A minibinder against a Cyanophyceae short-chain dehydrogenase/reductase

The target is an NAD(P)-dependent oxidoreductase of the SDR family from Cyanophyceae, possibly a single domain of the full protein.

Target sequence: MKKVIVITGISRGLGRAMTDEFIRLGHTIIGCACSASAVEKLTNQYGNSHQFTCVNVADEKSVREWAAKTLGNYSTPDLLINNAAIINQPRSVWEVNSEEFSQLIDINIKGVANVMRHFLPLLETYDYLENS

The binder is a helical miniprotein of 94 residues.

Starting binder sequence: GFDLFDSKEFLKMKKKLLDKANSENITPEERYDYYFNMASMSVKNPPKEILEQLIEILKEAKKKLKPDSENDKILRKIFEYFIEEYEKLLEKLN

Modelled complex:
């Protein structure tokens, strides 16, 4: 049965592979990436049956606007895949600088909370991650 | 591909991602991606039995996280976030 699947971080890697596979299986993909060119390429490739948007998941206002548009056009998603992430590489001799660490926190933790709050609200999600 | 949309298939997919995250010869980036996706992949209104199994999967996976790894510190916060949210939902179903 055709489902509506929201995926963050669809430009490359696992997120792109899942996007391609779910479309092949006949599902509707609502995806985001930070790269406008990647979004344009996916939109040209897959057409109007799917929605691809340039969104930084760490930006709460951008996620809110994306969710409002999506839920105006589609029902609540059947599956939500929080894939947008920045990995810190293993470093025995390197330290993550303050800016890089802040970006890791913003995308990996707050991004999940932003997307969950606006697409698939659970109790107290926002308050828990802010208080940690 | 997965058929993702009954509760048994959703759990099977989470267990598969967890198995891949624990596989031999995995790169740190692949391991992080599999753990991150395993923990944060969500469906609407999982039944009580499924919530209990989701919590157990996350608690068991959390035991394998390394305390000194910066990536695993992030994964720990994500695992704890979902454990707490699932426990809250489970209480509402009782």
């Amino acid at each position: 049965m055709k489902k509506v699947i929201v995926i963050t971080g669809i430009s490359r890697g696992l997120g792109r592979a899942m996007t391609d596979e779910f479309i092949r299986l006949g599902h509707t993909i609502i995806g985001c990436a930070c790269s406008a060119s990647a979004v344009e390429k996916l939109t040209n490739q897959y057409g109007n049956s799917h929605q691809f948007t340039c969104v930084n998941v760490a930006d709460e206002k951008s996620v809110r606007e994306w969710a409002a548009k999506t839920l105006g056009n589609y029902s609540t998603p059947d599956l939500l895949i929080n894939n947008a992430a920045i990995i810190n590489q293993p470093r025995s001799v390197w330290e993550v600088n303050s800016e890089e660490f802040s970006q890791l926190i913003d995308i990996n933790i707050k991004g999940v909370a932003n997307v969950m709050r606006h697409f698939l609200p659970l109790l107290e999600t926002y308050d828990y991650l802010e208080n940690s | 591909g997965f058929d993702l949309f009954d509760s048994k298939e959703f759990l099977k997919m989470k267990k598969k991602l967890l198995d891949k995250a624990n596989s031999e010869n995995i790169t740190p980036e692949e391991r992080y991606d599999y753990y991150f996706n395993m923990a944060s992949m969500s469906v609407k209104n999982p039944p009580k039995e499924i919530l209990e199994q989701l919590i157990e999967i996350l608690k068991e996976a959390k035991k394998k996280l390394k305390p000194d790894s910066e990536n695993d510190k992030i994964l720990r916060k994500i695992f704890e976030y979902f454990i707490e949210e699932y426990e809250k939902l489970l209480e509402k179903l009782n």

The site on the target includes a strand (L79 to N82), the loop after it (N83 to S92), and nonpolar helical surfaces around L14 and from F101 to L120. Every structure described here, and every conclusion about binding, comes from computation and not from measurement. Each mutant carries substitutions in the binder and is built on, and compared with, the running best, initially the starting design.

1. N37->I/Y81->F is predicted to diminish binding. In binder helix 2, N37 hydrogen-bonds to target N83 and rests against target L14. Isoleucine keeps both neighbors but cannot make the bond. In helix 4, the ring at 81 leaves target T125, Y128 and L129 for I109. Either change could be responsible, and neither is kept.

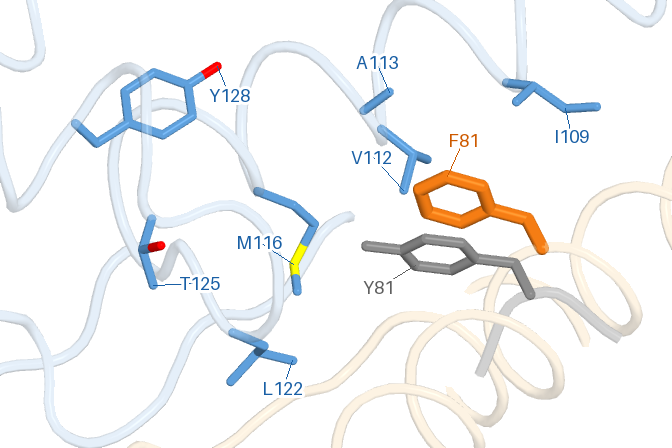
Y81->F beside target I109, T125 and Y128, with the old side chain in gray, the new one in orange and target residues in blue. Only one of the repeated predictions is pictured each time, with dashes for its possible hydrogen bonds; some don't hold up in repeat predictions, and the text doesn't count them.

2. N71->Q/L89->I is computed to be favorable. Both positions lie in binder helix 4. The longer amide at 71 trades a hydrogen bond to the backbone of target N88 for contact with W94, while isoleucine at 89 keeps target L122 and adds Y126. Binder P46 also gains a backbone hydrogen bond to target Y126, so closer packing there may help. This mutant becomes the running best.

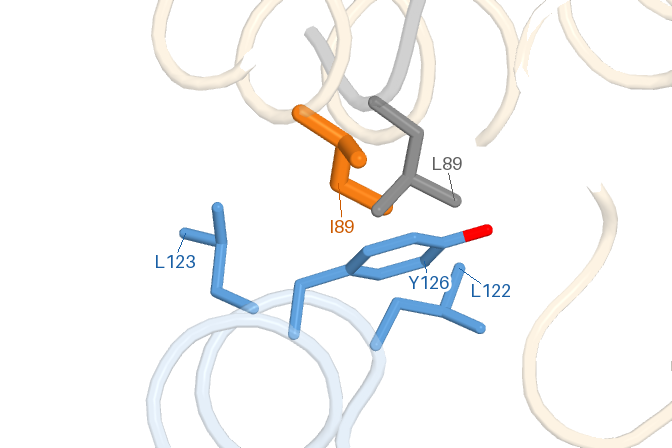
L89->I near target L122, L123 and Y126.

3. F36->V/N45->R is much less likely to bind, by the model. F36 in binder helix 2 spans target N82, N83 and V112, whereas the small valine reaches only A85. Arginine at loop position 45 moves from target T125 and L129 to E124. The binder repositions, and its S40 loses a backbone hydrogen bond to target N82. Removing the ring plausibly leaves a gap, though the arginine may share the blame.

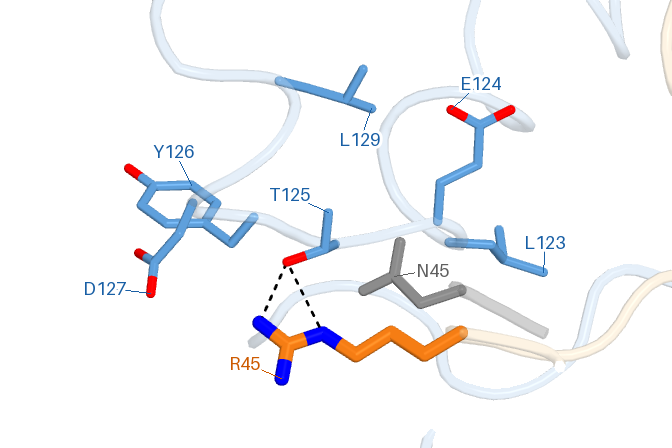
N45->R among target E124, T125 and L129.

4. F5->H/S42->F/E85->F leaves predicted binding about the same. Phenylalanine at binder loop position 42 preserves the backbone pairing with target L80 and extends from M116 to L120, while the new ring at 85 also meets target M116. Histidine at 5, however, gives up target K3, I5 and L79, and the binder settles differently. Gains and losses may cancel, and the running best stands.

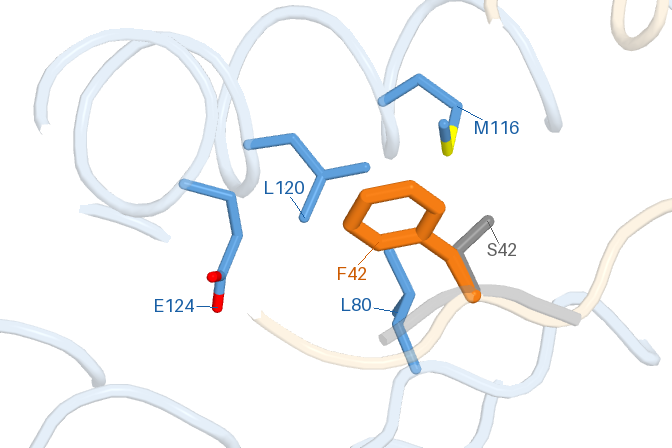
S42->F with target L80, M116 and L120.

5. F82->Y/K88->L is predicted to destabilize the complex severely. In helix 4, binder F82 lies against target V112 and M116. Tyrosine hydrogen-bonds to target N82 but loses M116, and binder S40 loses its backbone bond to that same asparagine. The hydroxyl may be disturbing an existing polar arrangement. Binder position 88, marginal as lysine, makes no lasting contact as leucine.

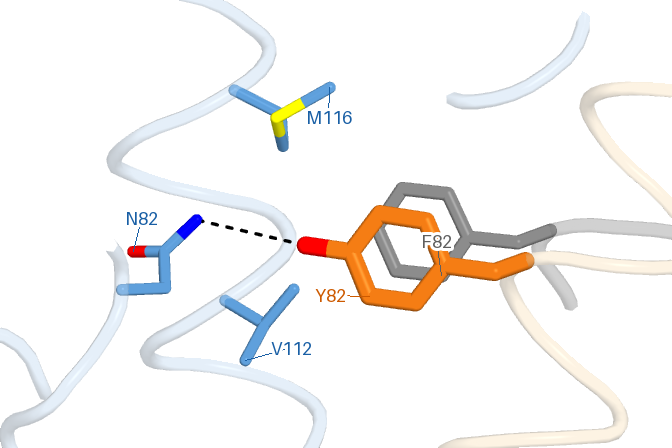
F82->Y next to target N82, V112 and M116.

6. S42->F/E70->I is predicted to boost binding. Binder F42 again pairs with the backbone of target L80, now covering M116, L120 and L123. At the start of helix 4, isoleucine 70 leaves target W94 to lie against R91, V93 and V96, with a backbone hydrogen bond to R91. Both substitutions put nonpolar side chains on largely nonpolar surfaces, a likely source of the gain. Both enter the running best.

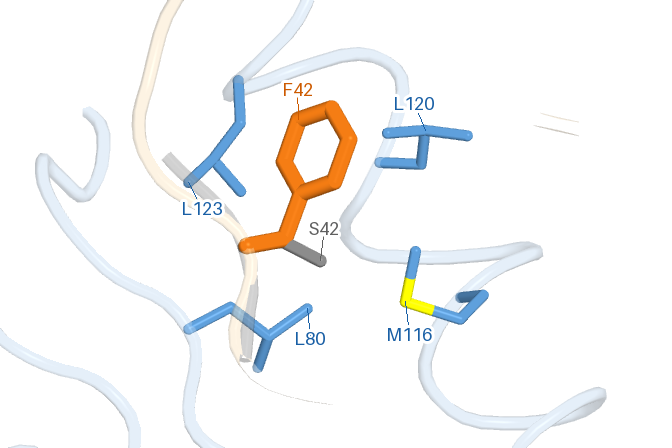
S42->F alongside target L80, M116, L120 and L123.

7. P28->Y/D33->E/I70->L is predicted to stabilize the complex. In binder helix 2, tyrosine 28 adds target I87 to the existing P90 contact, and the longer glutamate at 33 settles against target L14. Leucine 70 retains the backbone bond to target R91 and reaches past V93 and V96 to F101 and L104. Each covers more nonpolar surface, so the credit cannot be divided. All three are carried forward.

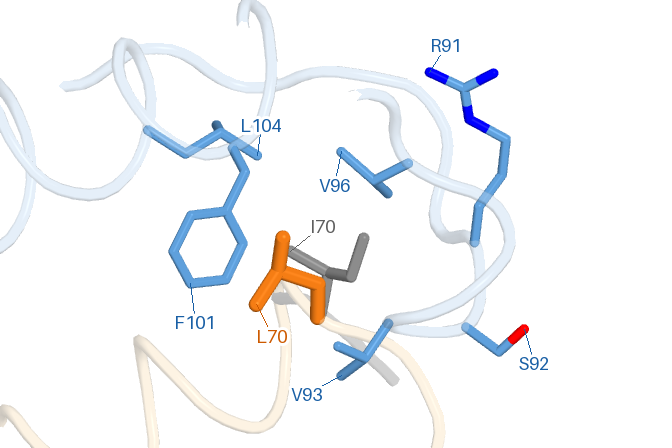
I70->L amid target R91, V93, V96, F101 and L104.

8. N45->G/I78->R is computed to be strongly unfavorable. The model finds no reliable placement for the binder, so there are no new contacts to read. Beforehand, binder N45 only grazes target E124 and T125, while I78 in helix 4 sits on target V112. A long, charged side chain at that nonpolar spot is the likelier problem, although glycine could also loosen the loop.

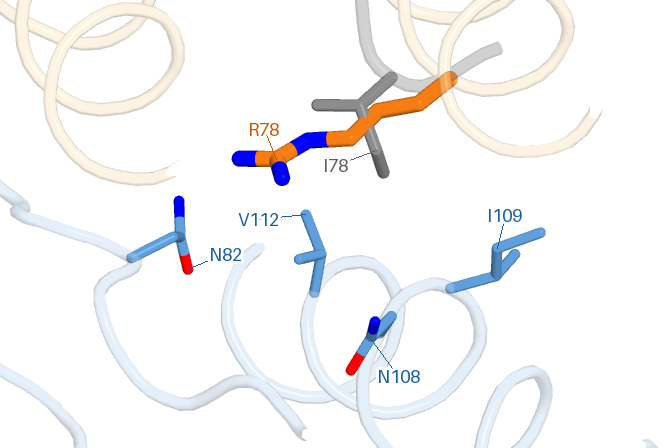
I78->R, with the mutant laid onto the earlier design's pose, near target N82, N108, I109 and V112.

9. By the model, L17->F/N45->G is less likely to bind. Neither position offers much contact: residue 17 in binder helix 1 goes from skimming target L14 to skimming M18, and glycine 45 brushes target Y126 and D127. Yet the binder moves, its S69 leaving target P90 and R91 and its Q71 leaving target L104. The local contacts do not explain that movement.

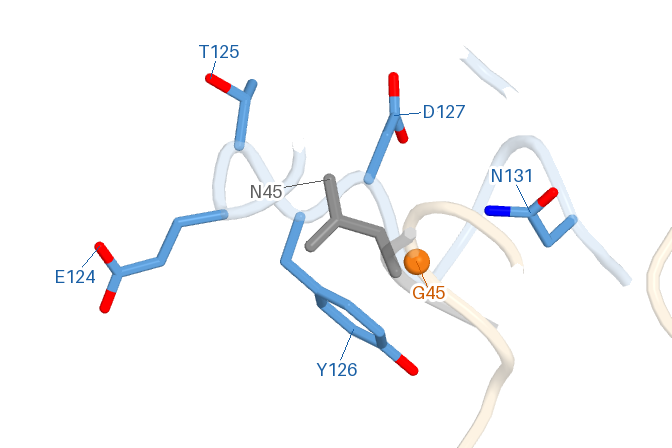
N45->G near target E124, T125, Y126 and D127.

10. For N37->M/S40->T, the computed effect is unfavorable. Methionine at binder 37 adds target M18 and I81 but forfeits the hydrogen bond to N83. Threonine at 40 keeps its bonds with target N82 and reaches V112, which binder I78 ceases to touch. Extra packing apparently fails to repay the lost bond, or the threonine crowds its neighbor. The running best is unchanged.

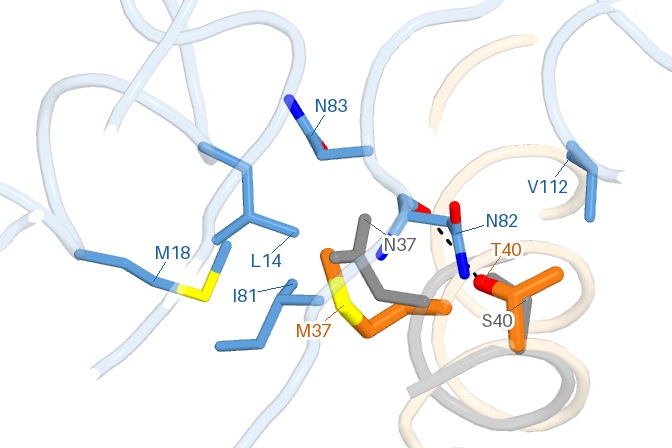
N37->M/S40->T with target L14, M18, I81, N82, N83 and V112.

11. S69->T/I78->R is predicted to diminish binding sharply. Threonine in the binder loop touches target P90 and R91 just as serine does. Arginine 78 stays by target V112 and hydrogen-bonds to the backbone of N82, but the binder is displaced, and its Y28 and E29 lose target I87. Accommodating the arginine seems to cost more than its hydrogen bond returns.

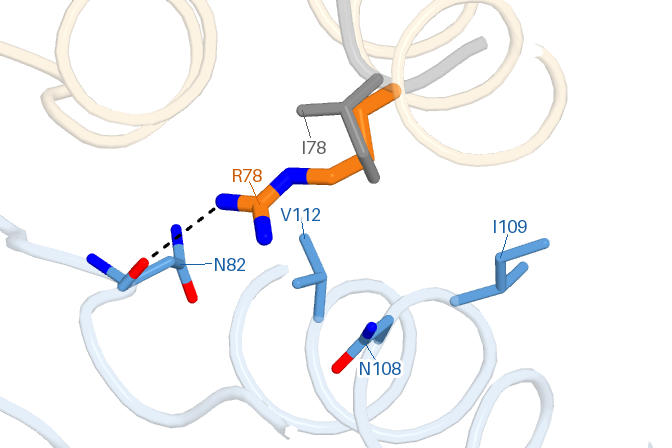
I78->R beside target N82, N108 and V112.

12. With I78->R/F82->L, the complex is predicted to be destabilized. Binder arginine 78 now hydrogen-bonds to the backbones of target N82, A84 and N108, while the smaller leucine 82 loses hold of target V112 and M116. Again the binder shifts, pulling its helix 2 off target I87. The penalty is milder than in mutants 8 and 11, perhaps because leucine leaves room for arginine to satisfy its polar groups.

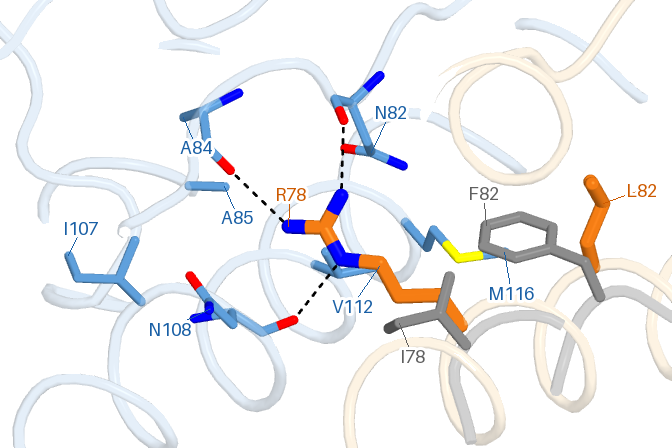
I78->R/F82->L among target N82, A84, N108, V112 and M116.

13. The model makes L4->Q/N37->K far less likely to bind. Binder position 4 goes from a slight contact with target K3 to nothing persistent. Lysine 37 keeps target L14 but loses N83 altogether, and nearby binder Y34 and F36 lose target L14 and N82, respectively. A charge in place of the short, neutral amide probably unsettles this stretch of helix 2.

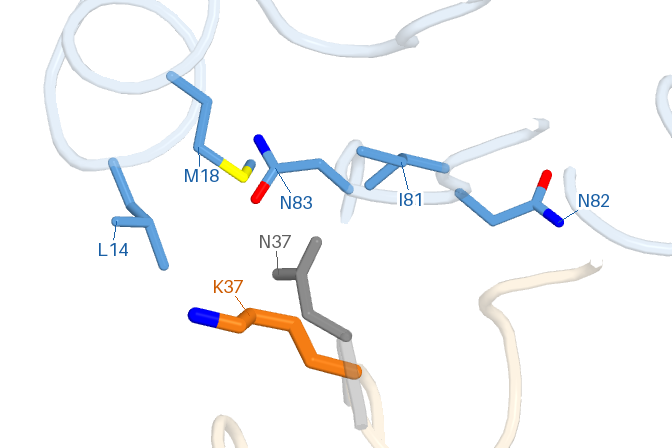
N37->K facing target L14 and N83.

14. K44->L/Y81->W is computed to be roughly neutral. Leucine at binder loop position 44 exchanges contact with target T76 and L123 for a backbone hydrogen bond to D78. Tryptophan 81 reaches target I109 and A113, where tyrosine only skims M116, but binder F42 loses target L123. These look like even trades, and neither substitution is retained.

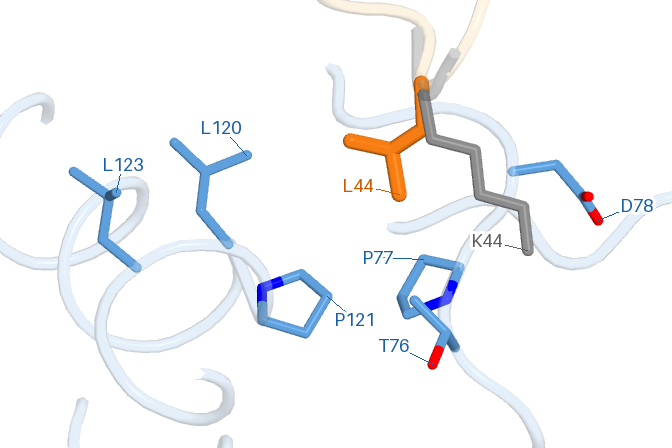
K44->L near target T76, D78 and L123.

15. Y28->L/N37->I is predicted to destabilize the complex greatly. Leucine at binder 28 holds target P90 but no longer covers I87. Isoleucine 37 touches target I81 and N83, without the hydrogen bond or the L14 contact, and the binder changes position. Every replacement of binder N37 so far removes that bond and accompanies a worse prediction, which suggests it matters, although none is tested alone.

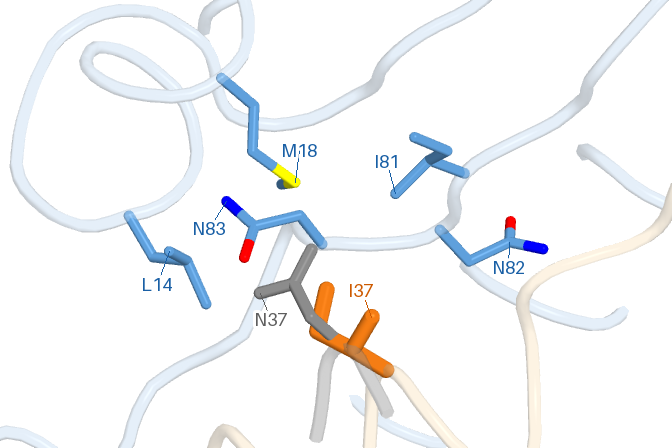
N37->I with target L14, I81 and N83.

16. N45->Y/S69->Q is predicted to diminish binding. Tyrosine at binder 45 finds only a glancing contact with target D127. Glutamine 69 sits more loosely against target P90 and R91 than serine does, and binder Q71 loses target L104. The longer side chain may fit poorly where the binder loop enters helix 4, so the running best stays.

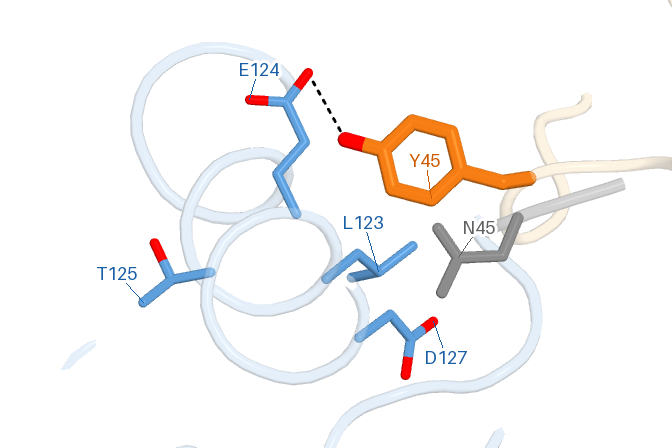
N45->Y near target E124, T125 and D127.

17. The computed effect of M41->S/I74->L is unfavorable. Serine at binder loop position 41 still touches target I81, with less nonpolar surface to offer. In helix 4, leucine 74 keeps target L104 and I109 but misses I105, and binder S69 and Q71 also lose contacts. Isoleucine's branching may suit this patch better, though the serine could equally explain the decline.

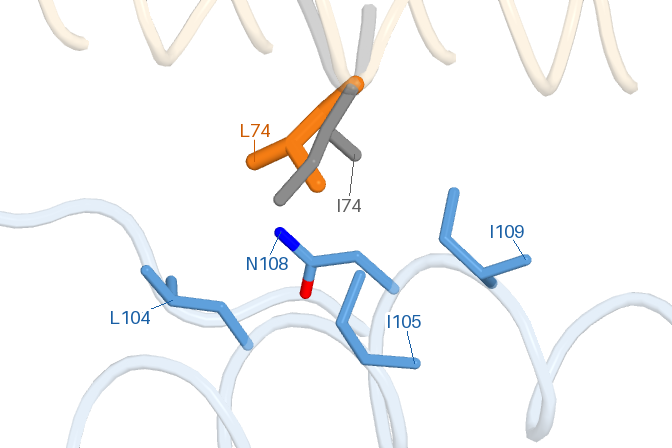
I74->L against target L104, I105 and I109.

18. L17->F/I78->R/E85->Q is much less likely to bind, according to the model. Binder phenylalanine 17 makes no sustained contact, and glutamine 85 just brushes target M116 and L120. Arginine 78 again bonds to the backbone of target N82, this time losing V112. As in mutants 11 and 12, the binder shifts and loses contacts with target I87 and L79, pointing to the shared arginine as the probable cause.

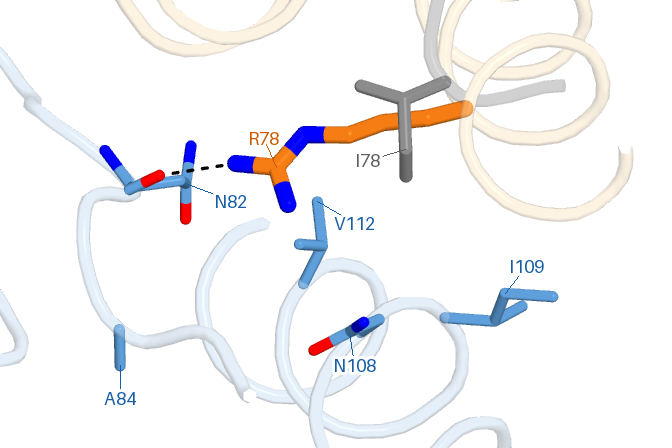
I78->R alongside target N82, N108 and V112.

The best design overall is mutant 7, which differs from the start by P28->Y/D33->E/S42->F/E70->L/N71->Q/L89->I. It is predicted to bind far better than the starting design, and its interface is modelled with confidence.

Final binder sequence: GFDLFDSKEFLKMKKKLLDKANSENITYEERYEYYFNMASMFVKNPPKEILEQLIEILKEAKKKLKPDSLQDKILRKIFEYFIEEYEKILEKLN

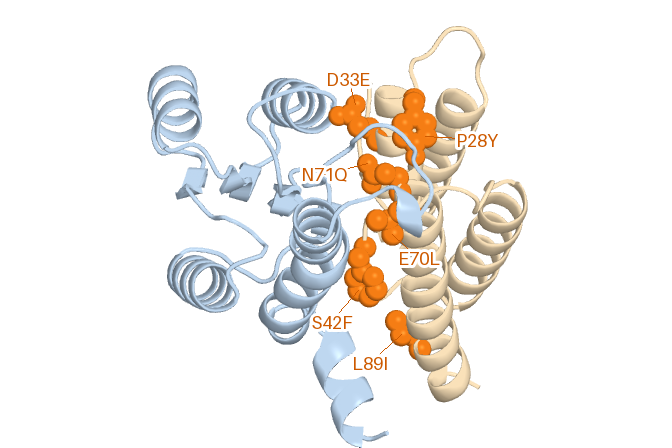
The whole final complex, with the target in pale blue, the binder in pale orange and side chains that differ from the start as orange spheres.

For this target, the predictions favor a compact polar center surrounded by well-fitted nonpolar side chains. At the center, binder N37 hydrogen-bonds to target N83, binder S40 bonds with target N82, and the backbone of binder residue 42 pairs with target L80. Around these, the model prefers phenylalanine at binder 36 and 82 and isoleucine at 78, all meeting target V112, with isoleucine at 74 on target L104, I105 and I109.

Farther out, the favored designs place an aromatic ring at binder 42 over target M116, L120 and L123, and another at 28 over target I87 and P90. Leucine at binder 70 fills the patch formed by target V93, V96, F101 and L104. It is flanked by a small serine at 69 and a glutamine at 71 that bonds to the backbone of target I86 and N88.

The predictions argue against arginine at binder 78, replacing the asparagine at 37, shrinking the rings at 28, 36 or 82, and adding a hydroxyl at 82. Because the substitutions come in groups, these preferences are inferences, firmest at 37 and 78, where the pattern recurs. In these models, a new hydrogen bond or extra contact is no assurance of improvement when it disturbs the fit already in place.